# A nanobody against a BLUF domain protein

The target, a BLUF domain-containing protein from Sphingobacteriaceae: MNNLFALVYLSNATTAFSEEELKDILTVSRSNNSQERVSGVLIYCDGNILQVLEGSKESVYKTYDKIKKDPRHTDLIILQSRDISERNFEDWSMGFRASTKSEFEELEGYLDLRKQVENNRDDSMNQVKTLLVDFINNNR

The starting nanobody: QVQLVESGGGLVQAGGSLRLSCAASGFTSTFKIYAWYRQAPGKEREWVAAITSSGDDPKYADSVKGRFTISRDNAKNTVYLQMNSLKPEDTAVYYCYVYSRRNYWGQGTQVTVSA

Predicted structure:
């Protein structure tokens, strides 16, 4: 047993995030999650947040407890919570649609959702990856 | 236009059961996340249960696990909450929630559990 755990939640921003706020969330959260050995992805689309957190169960829930207290979002729904045999993500990244300015393209951990292509389903995809792909495709 | 209509609320004695229904119409996308929330007087709205349109892995808040069951009938575009072993602390307005590109909320249905 490799003691890895995954938690996936959906939530709603209390107000739509500006690009400046998205940049701040990306840089601060990526640093904090790296310190806790938490990997995953946060997808932001039109005020909706889907986040995958992976790591030790202790670290994931420690991080989730902080997330629950953040007043920038509300109405959290846990969609998956389960042990996993291996990480789906090596680090933590954040996906959103930004302007065409190059400053976001240079940020570590930024995923440009306009450049994301429909993911090819394959036989090895687990439930976490499948849910993420379905969410992204629904918000294209 | 999207509509969510809850039904099945009412007054029931502790230990009893109720089944809530939420009829969903007007959605254009097949991907949906269904949930039930509740709000007791003077309290913040809290999540109760969730299920995706695939229906493979329903999730529950700890306070209702083992007593409540969320399910869906895709042919009727309806999501259900079966509530068993009801307690007075389950008293609340129950709201249907659907995420499909945007957030949609029902009007709420009152559940009252008497001691």
């Amino acid at each position: 047993m490799n003691n890895l755990f995954a938690l996936v939640y959906l939530s709603n921003a209390t107000t739509a995030f500006s690009e400046e706020e998205l940049k701040d969330i990306l840089t601060v959260s990526r640093s904090n999650n790296s310190q806790e050995r938490v990997s995953g992805v946060l997808i932001y689309c039109d005020g909706n947040i889907l986040q995958v957190l992976e790591g030790s169960k202790e670290s994931v829930y420690k991080t989730y407890d902080k997330i629950k207290k953040d007043p920038r979002h509300t109405d959290l729904i846990i969609l998956q919570s389960r042990d996993i045999s291996e990480r789906n993500f090596e680090d933590w990244s954040m996906g959103f649609r930004a302007s065409t300015k190059s400053e976001f393209e240079e940020l570590e951990g930024y995923l440009d959702l306009r450049k994301q292509v429909e993911n090819n389903r394959d036989d090895s995809m687990n439930q976490v990856k499948t849910l993420l792909v379905d969410f992204i495709n629904n918000n294209r | 236009q999207v509509q969510l209509v809850e039904s099945g609320g009412g007054l029931v004695q502790a230990g009893g059961s109720l089944r809530l229904s939420c009829a969903a119409s007007g959605f254009t996308s097949t991907f949906k996340i269904y949930a039930w929330y509740r709000q007791a007087p003077g309290k913040e709205r809290e999540w109760v249960a969730a299920i995706t349109s695939s229906g493979d892995d329903p999730k529950y808040a700890d306070s209702v696990k083992g007593r409540f069951t969320i399910s869906r009938d895709n042919a009727k575009n309806t999501v259900y909450l079966q509530m068993n072993s009801l307690k007075p602390e389950d008293t609340a307005v129950y709201y249907c929630y659907v995420y499909s590109r945007r957030n949609y909320w029902g009007q709420g249905t009152q559940v009252t559990v008497s001691a």

Let's begin with the site. The target offered strands carrying Leu10, Asn12, Asn48 and Ile77 through Ser81, a helical surface with Leu131, Asp134, Phe135 and Asn138, and loop residues Asp75 and Asn139. The nanobody met it with its three CDR loops and part of its framework.

Every structure and outcome here was computed, and none was tested in the laboratory. Each candidate was one change to the running best, initially the starting design, and was compared with it. Numbering runs sequentially along each chain, without an antibody scheme.

## CDR3 and the neighboring loops

We start with Y99L in CDR3. The binder's Tyr99 lay against the target's Leu10, Asn48 and Phe135 and hydrogen-bonded to Asn139. Leucine was predicted to impair binding severely, and the complex could no longer be placed with confidence. A shorter side chain with neither ring nor hydroxyl probably could not span those partners.

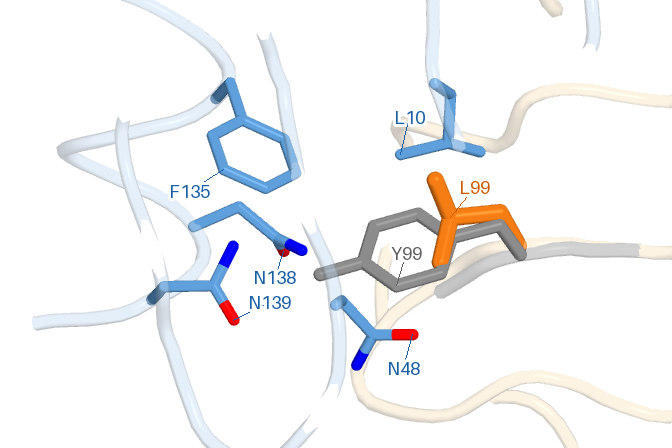
Y99L overlaid on the earlier pose near Leu10, Asn48, Phe135 and Asn139, with the old side chain gray, the new one orange and target residues blue. Only one of the repeated predictions is pictured each time, with dashes for its possible hydrogen bonds; the discussion ignores those that don't recur across predictions.

Two positions along came R101A, at an arginine that only brushed the target's Asn48, Asn138 and Asn139. This candidate was inferior by the score and had no reliable pose. Such light contacts explain little, though a long polar side chain may suit that cluster of asparagines.

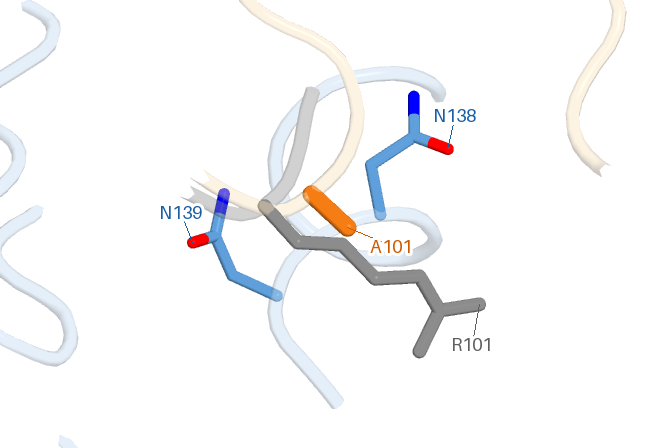
R101A with the target's Asn138 and Asn139.

Now to CDR1 and F31L. The binder's Phe31 rested on four helical residues of the target: Leu131, Asp134, Phe135 and Asn138. The change was predicted to be very damaging, and the binding arrangement became uncertain. Leucine kept the nonpolar character, so the ring's breadth and flatness likely mattered.

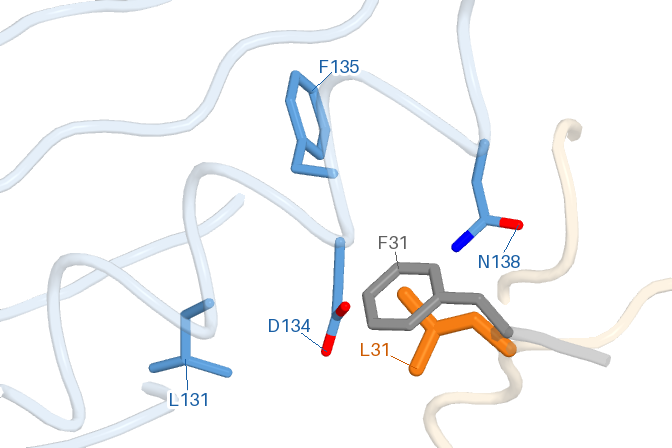
F31L with the target's Leu131, Asp134, Phe135 and Asn138.

In CDR2, T52G removed a side chain that just grazed the target's Leu131. The result was far inferior by the score, with no dependable pose. That is a lot for so faint a contact; glycine may have left a gap or loosened the loop.

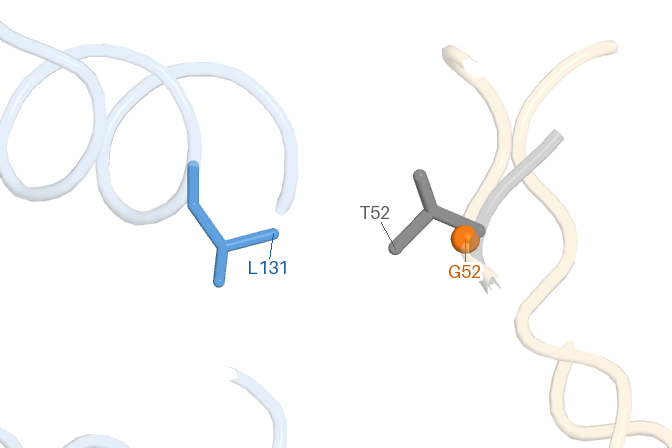
T52G overlaid on the earlier pose, beside the target's Leu131.

Y99F took only the hydroxyl from the tyrosine that touched the target's Leu10, Asn48 and Phe135 and bonded to Asn139. It was predicted to impair binding, though less than leucine had. Again the placement was uncertain. Together, the two candidates suggested that ring and hydroxyl each contributed.

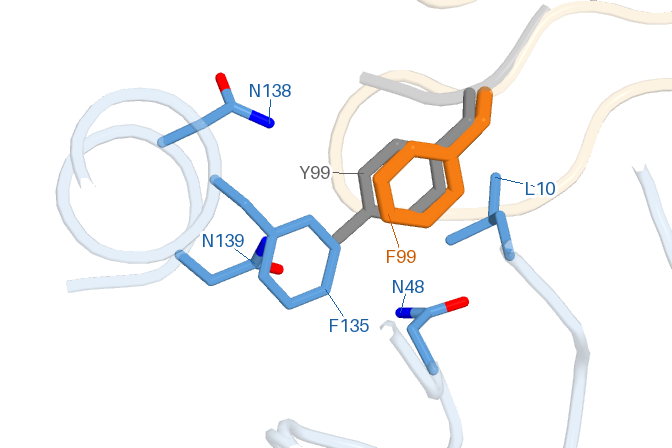
Y99F with the target's Leu10, Asn48, Phe135 and Asn139.

What about F31K, which put a charge where the ring met the target's Leu131, Asp134, Phe135 and Asn138? The score ranked it far inferior, and no trustworthy pose emerged. Lysine could in principle pair with Asp134, but a thin, charged chain was probably poor cover for the leucine and phenylalanine.

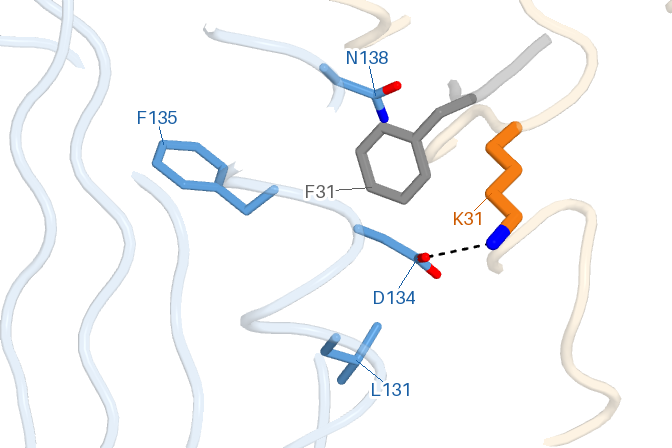
F31K with the target's Leu131, Asp134, Phe135 and Asn138.

Back in CDR3, N103E replaced an asparagine hydrogen-bonded to the target's Asn12 and Asn48. The predicted damage was large, and the pose was unresolved. Asparagine both donates and accepts hydrogen bonds, whereas glutamate is longer, charged and ordinarily only accepts, which may have spoiled the fit.

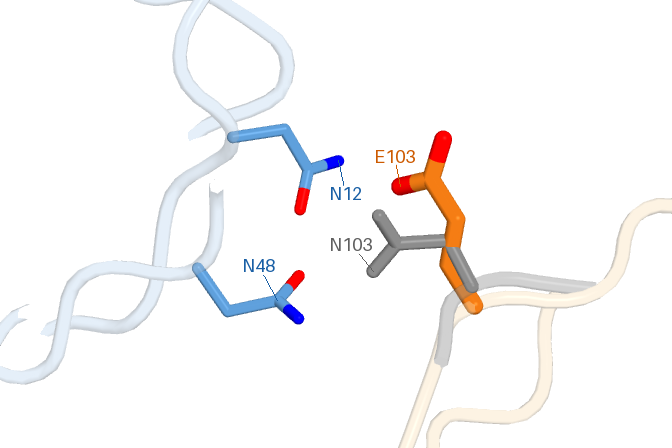
N103E overlaid on the earlier pose, with the target's Asn12 and Asn48.

Next door, R102G removed an arginine with only a glancing contact to the target's Asn48. This was predicted to improve binding, and it became the running best. Gly102 made no lasting contact, but elsewhere the binder's Asp57 gained a salt bridge to the target's Arg82. Perhaps glycine eased the CDR3 turn and let the nanobody settle differently; the local contacts did not explain the gain.

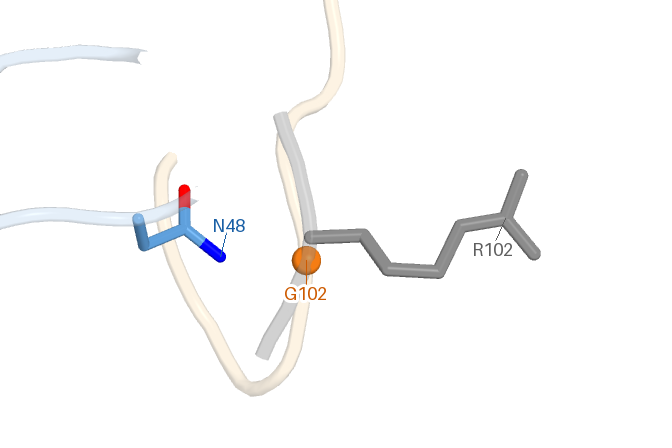
R102G beside the target's Asn48.

## Facing the helical surface

On that new background came S29T in CDR1, where serine hydrogen-bonded to the target's Asn138. The change was predicted to be tolerated, scoring about the same, and was not kept. Threonine only skimmed Asn138, which suggested that this hydrogen bond contributed little.

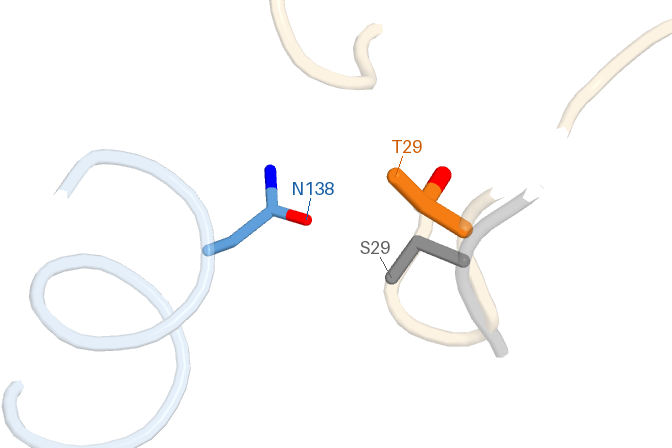
S29T beside the target's Asn138.

T52V swapped a hydroxyl for a methyl on the threonine at the fringe of the target's Leu131. The candidate was superior by the score and was carried forward. Valine now sat properly against Leu131, and the binder's Ser54 gained a hydrogen bond to the target's Asp134. Taken with the glycine result, this suggested a need for some bulk here, preferably nonpolar.

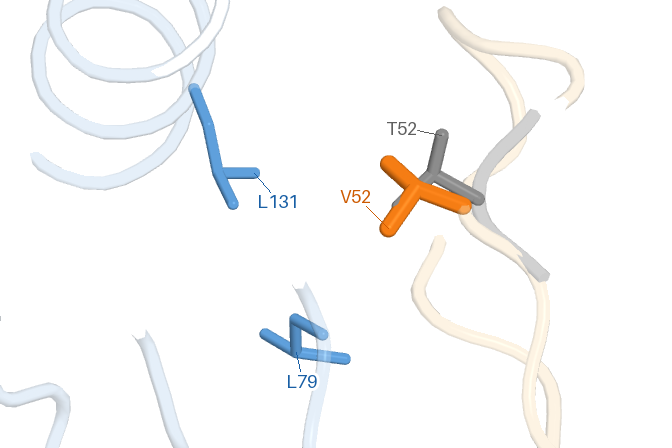
T52V with the target's Leu79 and Leu131.

Further along CDR2, G55I added a side chain where glycine had made no consistent contact. It was predicted to be advantageous and joined R102G and T52V in the running best. Isoleucine reached the target's Gln127 and Leu131, plausibly extending the nonpolar cover of the helix. Across the interface, the binder's Ala35 picked up the target's Ile77 as Tyr97 lost it, and the binder's Lys59 gained a hydrogen bond to the target's Ser81 backbone.

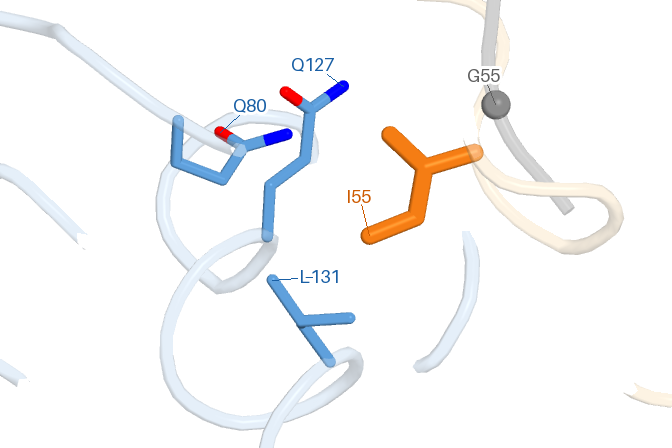
G55I with the target's Gln80, Gln127 and Leu131.

## CDR1 between helix and strand

F31H tried a different ring against the target's Leu131, Asp134, Phe135 and Asn138. Histidine was predicted to impair binding greatly. Of those four contacts it kept only Asp134, and the binder's Lys59 and Arg101 lost hydrogen bonds to the target's backbone at Ser81 and Asn138, respectively. A smaller, polar ring apparently could not stand in for phenylalanine.

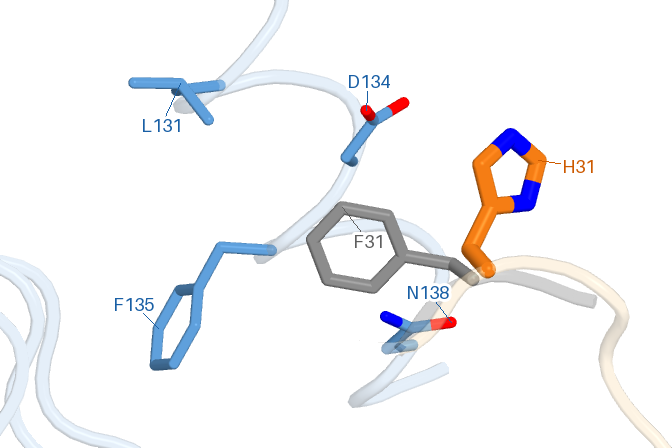
F31H with the target's Leu131, Asp134, Phe135 and Asn138.

F31I offered the same four target residues a branched hydrocarbon in place of the ring. It proved far inferior by the score, and its position on the target was unclear. As with leucine, being hydrophobic did not seem to be enough.

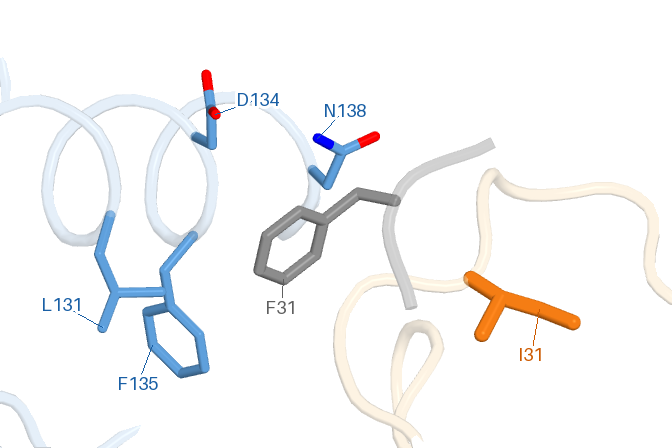
F31I overlaid on the earlier pose, with the target's Leu131, Asp134, Phe135 and Asn138.

A35L enlarged the CDR1 alanine that touched the target's Ile77. This was predicted to be highly damaging. Leucine still met Ile77, but the framework suffered: Tyr37 lost both its contact with the target's Ile77 and its hydrogen bond to the Asp75 backbone, and Trp47 lost the target's Ile78. The extra bulk probably propped the surfaces apart.

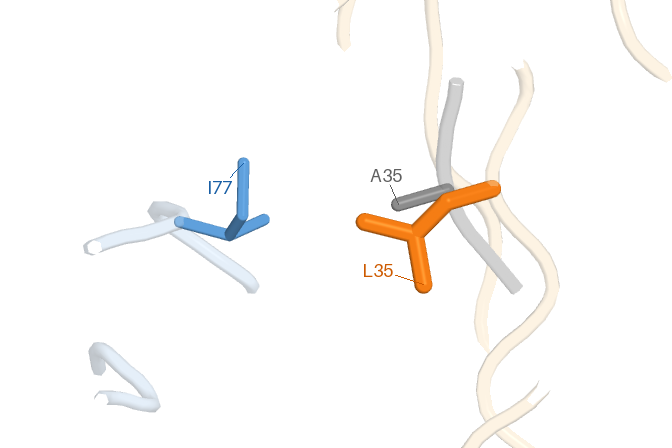
A35L beside the target's Ile77.

F31T put a small, polar side chain in place of the ring spanning the target's Leu131, Asp134, Phe135 and Asn138. It was inferior by the score. Threonine touched only Asp134, again leaving the nonpolar pair uncovered by this residue. The contacts did not reveal why it cost less than the other replacements.

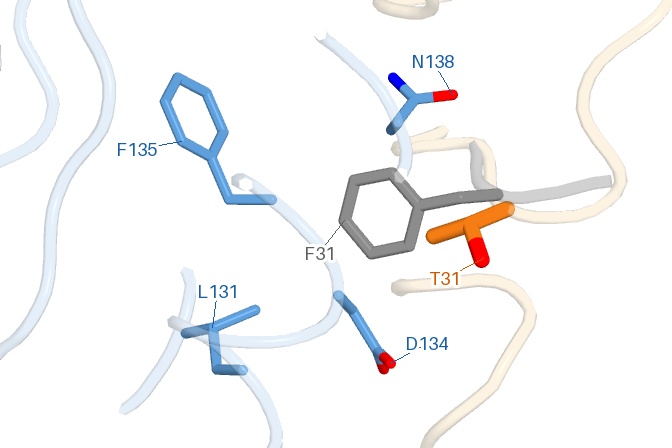
F31T with the target's Leu131, Asp134, Phe135 and Asn138.

## The whole interface

The best design overall carried T52V, G55I and R102G. It was far superior to the start by the score, although its predicted interface was only moderately confident.

Its sequence: QVQLVESGGGLVQAGGSLRLSCAASGFTSTFKIYAWYRQAPGKEREWVAAIVSSIDDPKYADSVKGRFTISRDNAKNTVYLQMNSLKPEDTAVYYCYVYSRGNYWGQGTQVTVSA

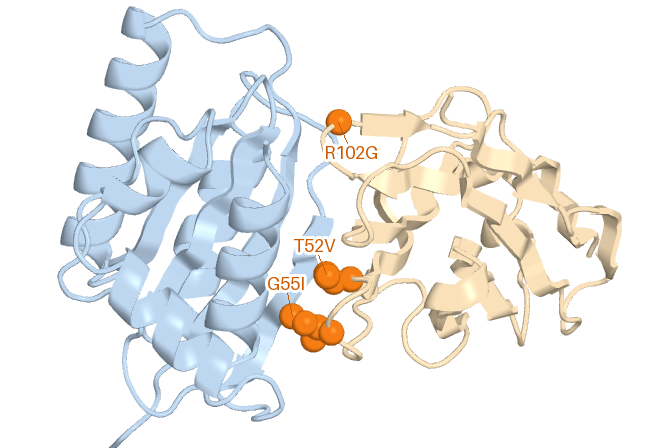
The final complex, with the target pale blue, the binder pale orange and the side chains that differ from the start as orange spheres.

So what does this target want? On the helical surface, the predictions favor a broad, nonpolar aromatic ring at binder position 31, covering the target's Leu131 and Phe135, with branched nonpolar side chains at 52 and 55 also meeting Leu131. Toward the target's asparagines, they favor tyrosine at 99, hydroxyl included, arginine at 101 and a neutral amide at 103. Position 102 did better as glycine, while 29 accepted serine or threonine.

Along the target's Asp75 to Ser81, the predictions favor keeping binder position 35 small, leaving room for Tyr37 and Trp47. Those two, like Ile33, Arg45, Lys59 and Trp105, made contacts there but were never varied. By these predictions, the things to avoid are replacing Phe31 or Tyr99, stripping the side chains from 52 or 101, putting glutamate at 103 and adding bulk at 35.